# Fitting a nanobody to ribosomal protein eS17

A surface that mixes acidic side chains with nonpolar ones poses a chemical problem: a binder must cover the nonpolar groups without stranding carboxylates away from water or a polar partner. Such a site lay on the target, small ribosomal subunit protein eS17 from a Candidatus Bathyarchaeota archaeon.

Target sequence: MGKVRTELVKRISLELMERYPEAFTDDFEENKRFLIELNLDISKRLRNRVAGYITRAVKRRKALEGEVEE

Starting nanobody (VHH): EVQLVESGGGLVQPGGSLRLSCAASGFTFSGVVMSWVRQAPGKGLEWIGRISPVGFTKYNPSLESLVTISRDNSKNTLYLQMNSLRAEDTATYYCARNLYPGGGGYNGSTGYWGQGTTVTVSS

Backbone model:
């Protein structure tokens, strides 16, 4: 469950971001709601972890585009 | 091909209200964050707000009390409701796709903009 589930979260998240490149935002609740509407065949816990990963990925991209130091 | 067509602009009195529409085609509208922006004569672009595919909105704080963004995914249409209009709201209003694809490097040109619809607020 531990290490393998972390890689699974990443794989699912990246696949969704490629499939829906313009749907996600930097807000966790908005992303979670979008994932709920997709009616994915995954547990609520996994879906929420995927939403978290996607939110962080969007925030990192926005920070780089804004030339924010980090 | 992607098309965004704004409509609903015109002459309105100060204090009046107006609803703008943006008809979208050529892409899966229901899966795209959409935005409204405007440009007053001789000024730069001003961001008004955006709406997520599932209806969550975020607005420019200076405009939040005056505007409401909505969408109808079944009609591929984006809306901007404006109330209590002032002369300073005279501008061309554009709808746009809010793109943050993994590409980066797509400066301004990755967002498709419509031709705009002009709103004039004058007594």
């Amino acid at each position: 469950m531990g290490k393998v589930r972390t890689e699974l979260v990443k794989r699912i998240s990246l696949e969704l971001m490629e499939r829906y490149p313009e749907a996600f935002t930097d807000d966790f609740e908005e992303n979670k709601r979008f994932l709920i509407e997709l009616n994915l065949d995954i547990s609520k816990r996994l879906r929420n972890r995927v939403a978290g990963y996607i939110t962080r990925a969007v925030k990192r991209r926005k920070a780089l585009e804004g030339e924010v130091e980090e | 091909e992607v098309q965004l067509v704004e409509s609903g602009g015109g002459l309105v009195q100060p204090g009046g209200s107006l609803r703008l529409s943006c008809a979208a085609s050529g892409f899966t509208f229901s899966g795209v964050v959409m935005s409204w922006v405007r440009q007053a004569p001789g000024k730069g672009l001003e961001w008004i707000g955006r709406i997520s595919p599932v209806g969550f909105t975020k607005y420019n704080p200076s405009l939040e009390s005056l505007v409401t963004i909505s969408r109808d995914n079944s009609k591929n249409t984006l809306y901007l409701q404006m109330n209590s209009l002032r002369a300073e709201d005279t501008a061309t209003y554009y709808c746009a796709r809010n793109l943050y694809p993994g590409g980066g490097g797509y400066n301004g040109s990755t967002g498709y903009w419509g031709q705009g619809t002009t709103v004039t607020v004058s007594s």

The structures and binding effects described here, however plausible, were computed and not measured. Each design was made from the template, the best sequence up to that point. Numbering runs sequentially along each chain, without an antibody scheme, and all mutations are in the binder.

## Tyrosine in place of Arg50, glutamate of Arg97, aspartate of Tyr100, alanine of Gly104

Arg50 and Arg97 formed salt bridges with target Glu30 and Glu22, respectively. Tyr100 rested on target Lys62, and Gly104 grazed target Glu65. The combination merits a look because it impaired predicted binding. No reliable pose emerged, plausibly because two bridges were removed and acids added near an acidic surface.

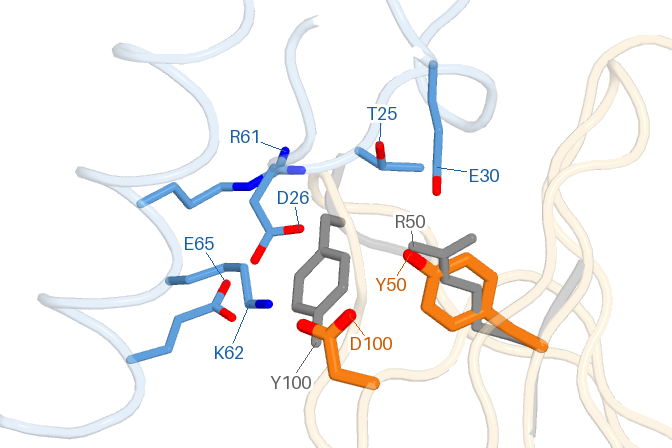
Tyrosine at 50 and aspartate at 100 are overlaid on the template pose near target Glu30 and Lys62, with old side chains gray, new ones orange and target residues blue. Throughout, dashed lines are the polar contacts of just the one model drawn; the discussion ignores those that don't recur across predictions.

## Aspartate in place of Val33, asparagine of Arg50, glutamine of Tyr100, tryptophan of Pro101

Val33 shared a backbone hydrogen bond with target Glu22 and touched target Ala23. Arg50 and Tyr100 met target Glu30 and Lys62, while Pro101 had no steady partner. The prediction was a loss of binding. The variant could not be placed with confidence, and no single mutation could be blamed.

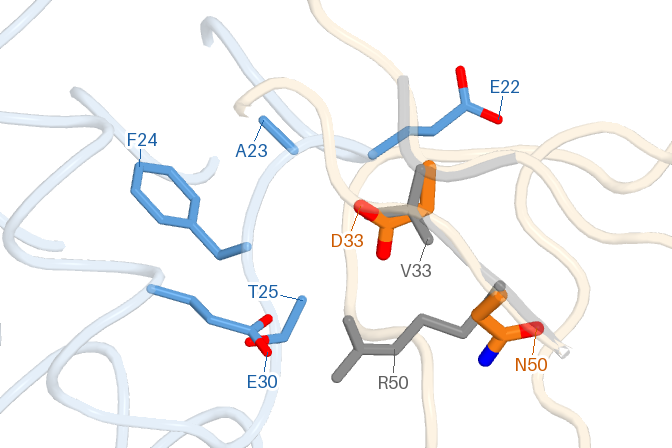
Aspartate at 33 and asparagine at 50 are overlaid on the template pose near target Glu22, Ala23 and Glu30.

## Arginine in place of Gly31, aspartate of Ser52, glycine of Phe56, lysine of Arg97

Gly31 brushed target Glu22 and Ala23, and Ser52 brushed target Glu30. Phe56 lay against target Glu30 and Arg33, while Arg97 paired with target Glu22. This variant was expected to bind more weakly than the template. Its pose was uncertain, though an aspartate beside target Glu30 may have been repelled.

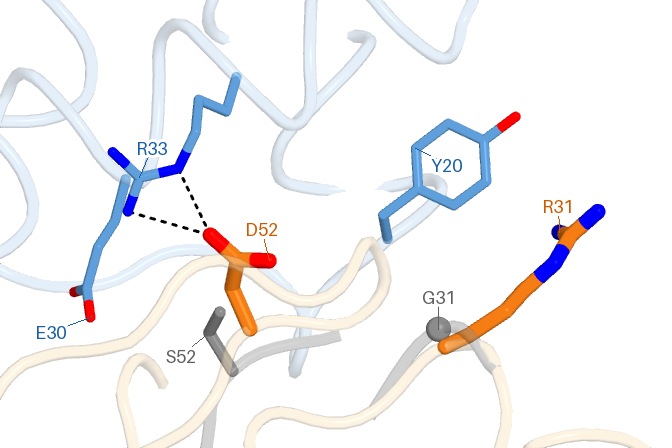
Arginine at 31 and aspartate at 52 appear with target Tyr20, Glu30 and Arg33.

## Phenylalanine in place of Gly31

Gly31, in CDR1, made only glancing contact with target Glu22 and Ala23. As modelled, the binder bearing phenylalanine engaged the target far more tightly than the template did. The ring settled against target Tyr20 and Phe34, and the backbone gained a hydrogen bond to that of target Ala23. Covering aromatic surface that glycine could not reach probably explained much of the gain. This design became the template.

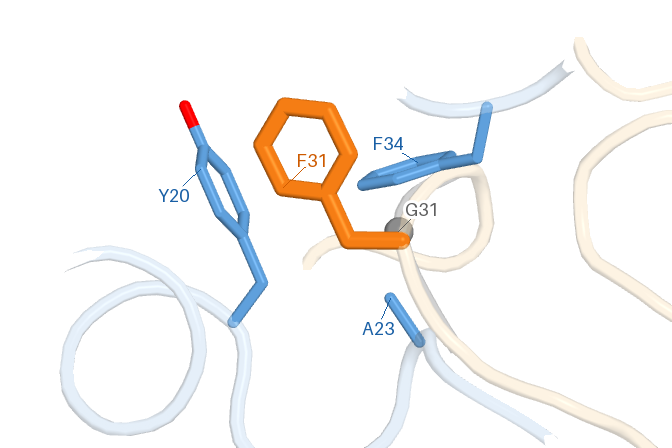
Phenylalanine at 31 appears with target Tyr20, Ala23 and Phe34.

## Proline in place of Val33

Val33, also in CDR1, touched target Ala23 and bonded to the backbone of target Glu22. The complex with proline was predicted to be far looser, and it had no dependable pose. Proline lacks an amide hydrogen and restricts the backbone, either of which could have disrupted that bond.

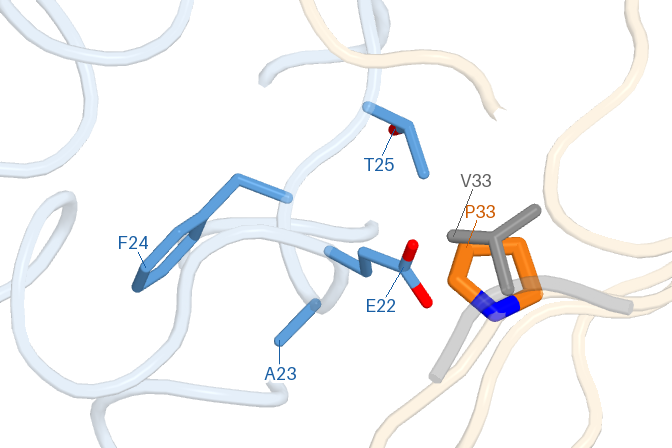
Proline at 33 appears with target Glu22 and Ala23.

## Tryptophan in place of Phe56

Phe56, in CDR2, leaned on target Glu30 and Arg33. The mutation deserves attention because it greatly impaired predicted binding. Of those two partners, tryptophan kept only Arg33, which binder Val54 lost as the pose shifted. Val33 and Arg50 reached target Thr25, and Arg50 bridged to target Asp26, but these additions apparently could not pay for accommodating the larger ring.

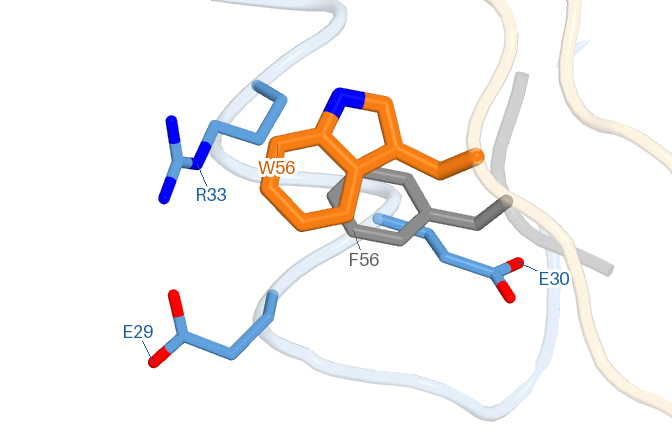
Tryptophan at 56 appears with target Glu29, Glu30 and Arg33.

## Arginine in place of Tyr100

Tyr100, in CDR3, rested on target Lys62. The prediction for arginine was essentially no change in binding. In a shifted pose, it kept that contact and added salt bridges to target Glu65 and Glu67. Such bridges may barely repay the cost of taking charges from water. The template kept tyrosine.

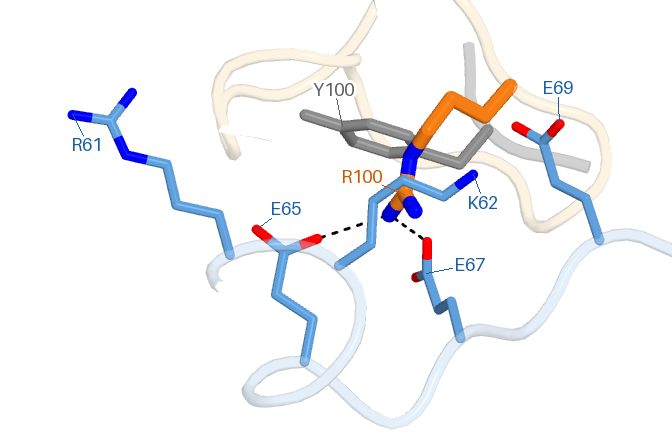
Arginine at 100 appears with target Lys62, Glu65 and Glu67.

## Methionine in place of Ser52

Ser52, in CDR2, lightly touched target Thr25 and Glu30. The methionine variant was expected to bind far more weakly than the template. No convincing pose was found, suggesting that serine occupied a space too small for a long side chain.

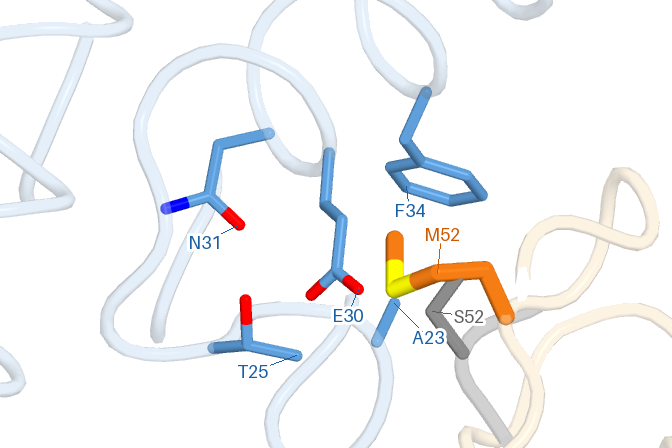
Methionine at 52 appears with target Thr25, Glu30 and Phe34.

## Tyrosine in place of Ser52

Tyrosine retained a hydroxyl where serine had skimmed target Thr25 and Glu30. This binder was predicted to engage the target far less tightly than the template. It too lacked a reliable pose, consistent with crowding by the ring.

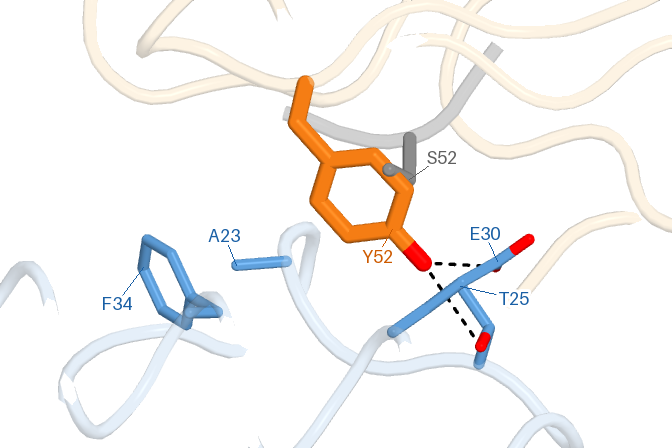
Tyrosine at 52 appears with target Ala23, Thr25, Glu30 and Phe34.

## Tyrosine in place of Val32, serine of Arg50, lysine of Ser52, valine of Pro53

Val32 contacted target Glu22, and Pro53 sat against target Ala23 and Phe34. Arg50 bridged to target Glu30, while Ser52 grazed target Thr25 and Glu30. The computed complex was far looser, with no settled pose. A lost bridge and added bulk at 52 were plausible causes, but their effects could not be separated.

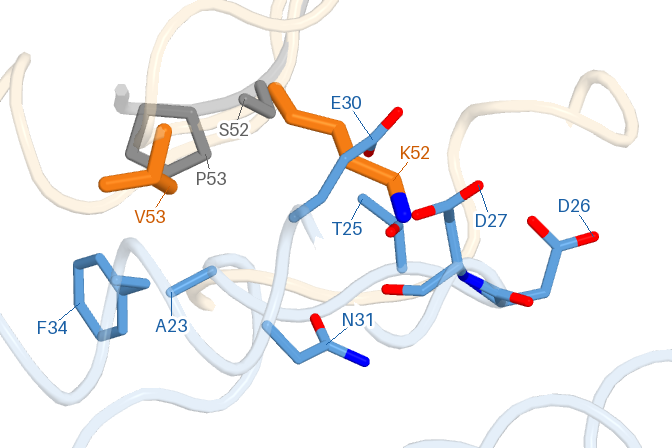
Valine at 53 and lysine at 52 are overlaid on the template pose near target Ala23, Glu30 and Phe34.

## Tyrosine in place of Phe31, Arg50 and Phe56, phenylalanine in place of Ser52

Phe31 covered target Tyr20 and Phe34, while Arg50, Ser52 and Phe56 all bordered target Glu30. The set is instructive because it severely impaired predicted binding. No trustworthy pose remained. The ring at 52 may have caused crowding, although the other mutations could also have contributed.

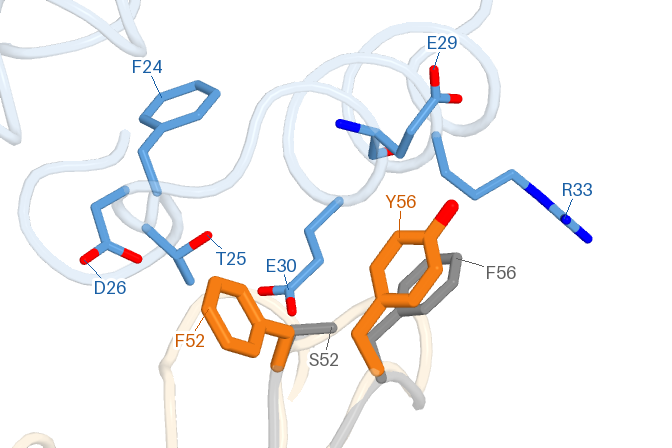
Tyrosine at 56 and phenylalanine at 52 are overlaid on the template pose near target Thr25, Glu30 and Arg33.

## Methionine in place of Pro53

Pro53 nestled against target Ala23 and Phe34. The prediction for methionine was a large loss of binding, and the pose became uncertain. Nonpolar character alone seemed insufficient: proline's compact ring may both fit this patch and shape CDR2.

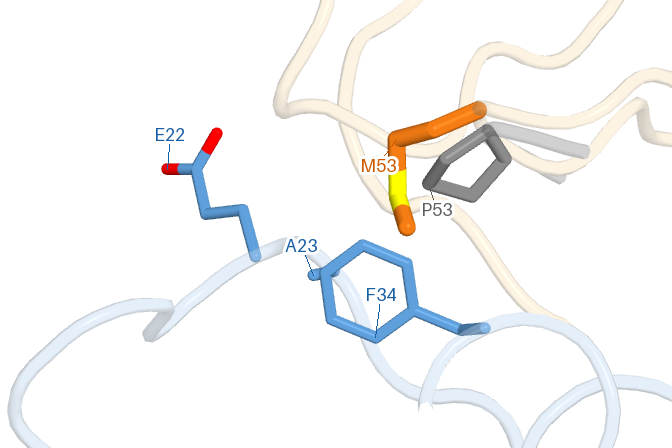
Methionine at 53 appears with target Ala23 and Phe34.

## Phenylalanine in place of Arg50

Arg50 supplied a countercharge to target Glu30. The phenylalanine variant was expected to bind far more weakly, and it could not be positioned reliably. This single mutation suggested that the salt bridge mattered, in keeping with every combination that had removed it.

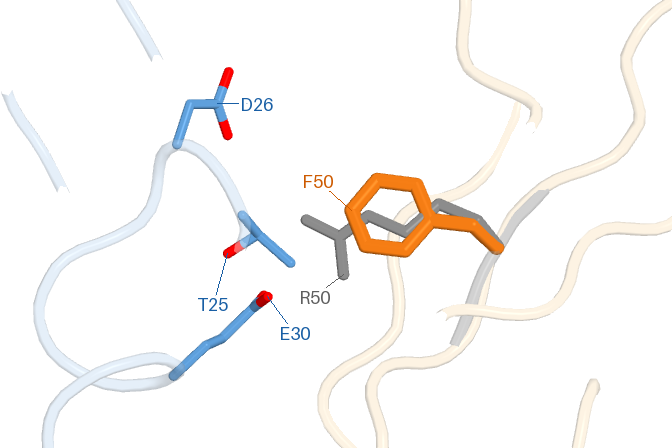
Phenylalanine at 50 is overlaid on the template pose near target Thr25, Asp26 and Glu30.

## Histidine in place of Val33

Val33 lay against target Ala23, its backbone bonded to target Glu22. In the model, the binder bearing histidine engaged the target far less tightly and had no clear pose. A larger, polar ring may have kept the two backbones apart.

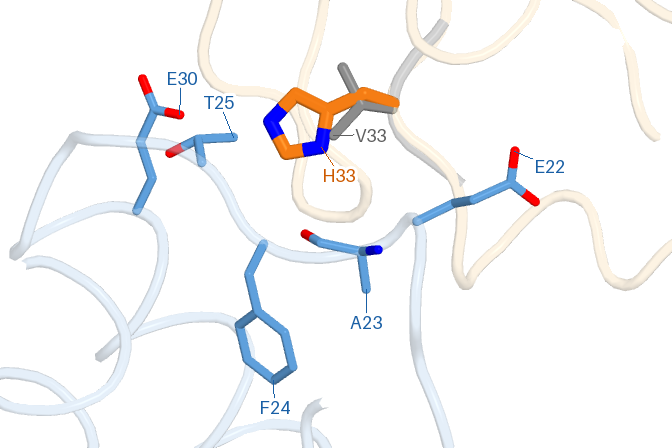
Histidine at 33 is overlaid on the template pose near target Glu22, Ala23 and Thr25.

## Glycine in place of Phe56

This mutation removed the ring that lay on target Glu30 and Arg33. The complex was predicted to be tighter than with the template. Glycine scarcely reached target Glu30, but the pose shifted: Arg50 gained target Thr25 and a bridge to target Asp26, Ser52 closed onto target Glu30, and Val54 left target Glu37.

Removing bulk perhaps let CDR2 seat better. The new bridge alone was no explanation, since tryptophan at 56 had also produced it. This design became the template.

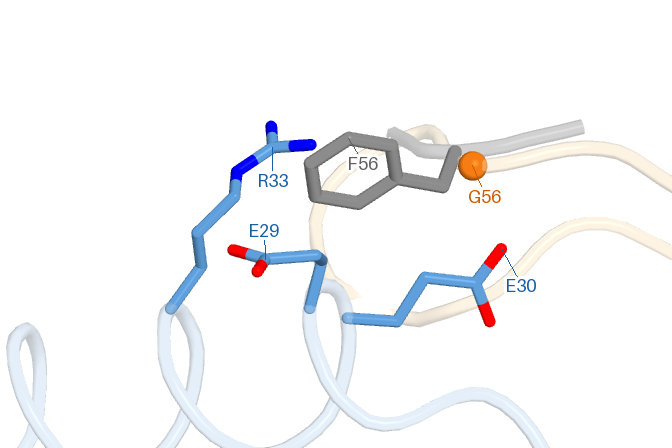
Glycine at 56 appears with target Glu29, Glu30 and Arg33.

## Arginine in place of Tyr100, Gly105 and Gly108, serine in place of Pro101

Tyr100 now rested on target Thr25. Pro101 and Gly105 grazed target Lys62 and Glu65, respectively, and Gly108 had no steady partner. The combination merits a look because it improved predicted binding.

In another shifted pose, Arg100 bridged to target Glu65 and lay against target Arg61 despite their like charges. Ser101 brushed target Glu65, Arg105 and Arg108 made no lasting contact, and Val54 lost a backbone hydrogen bond to target Arg33. These contacts did not clearly explain the gain, though added positive charge may have suited the acidic surface. All four mutations entered the template.

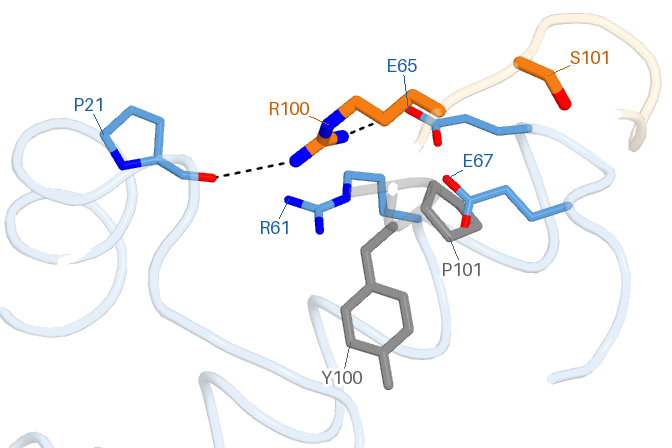
Arginine at 100 and serine at 101 appear near target Arg61 and Glu65, with the old binder overlaid on the new pose.

## Tyrosine in place of Ser52, with glycine at 56

Ser52 now sat against target Glu30. The prediction for tyrosine was a large loss of binding, with no credible pose. Removing the ring at 56 had apparently not made room for one at 52.

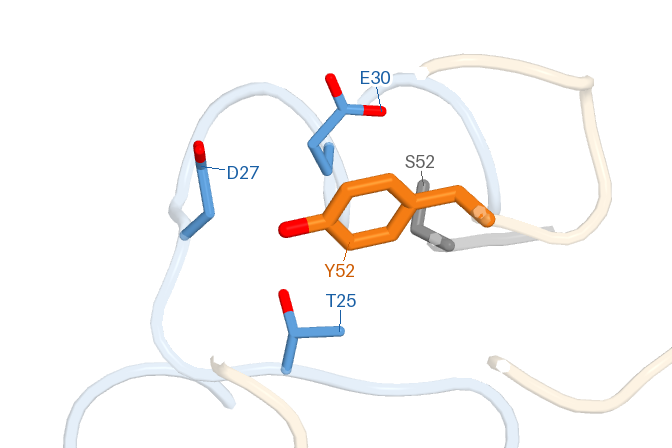
Tyrosine at 52 appears with target Thr25, Asp27 and Glu30.

## Lysine in place of Arg97

Arg97, in CDR3, formed a salt bridge with target Glu22. The lysine variant was expected to bind about as tightly as the template. The bridge persisted, suggesting that either positive group would serve. The template kept arginine.

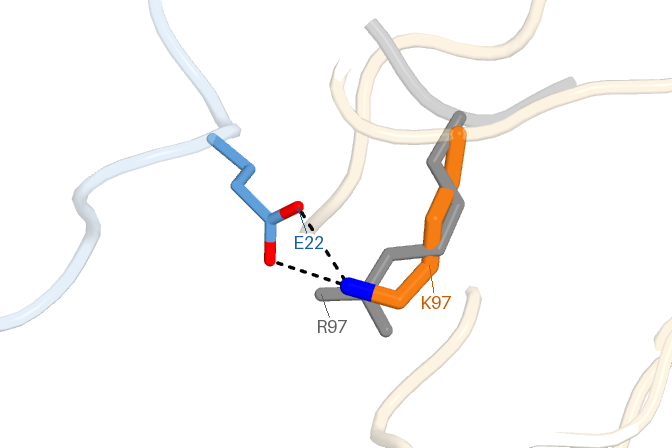
Lysine at 97 appears with target Glu22.

## The mutations carried forward

The best design carried phenylalanine at 31, glycine at 56, serine at 101 and arginine at 100, 105 and 108. It had a confidently modelled interface and was predicted to bind far better than the starting nanobody.

Final sequence: EVQLVESGGGLVQPGGSLRLSCAASGFTFSFVVMSWVRQAPGKGLEWIGRISPVGGTKYNPSLESLVTISRDNSKNTLYLQMNSLRAEDTATYYCARNLRSGGGRYNRSTGYWGQGTTVTVSS

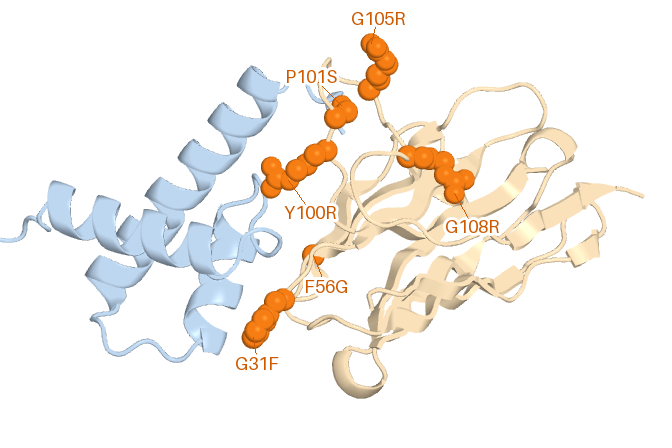
The final complex shows the target in pale blue and the binder in pale orange, with side chains that differ from the start as orange spheres.

For this target, the predictions favor an aromatic ring at binder position 31, covering target Tyr20 and Phe34. They favor compact nonpolar residues nearby: valine at 33, bonded to the backbone of target Glu22, and proline at 53, against target Ala23 and Phe34. They also favor positive partners for the acids, with Arg50 facing target Asp26 and Glu30, and arginine or lysine at 97 facing target Glu22. A more positive CDR3 reaching target Glu65 is supported only as a set of mutations, since arginine alone at 100 made little difference on an earlier template.

The changes to avoid are bulk at 52, tryptophan at 56, proline or histidine at 33, methionine at 53 and loss of the charge at 50. Beside target Glu30, the predictions favor keeping positions 52 and 56 small, as serine and glycine.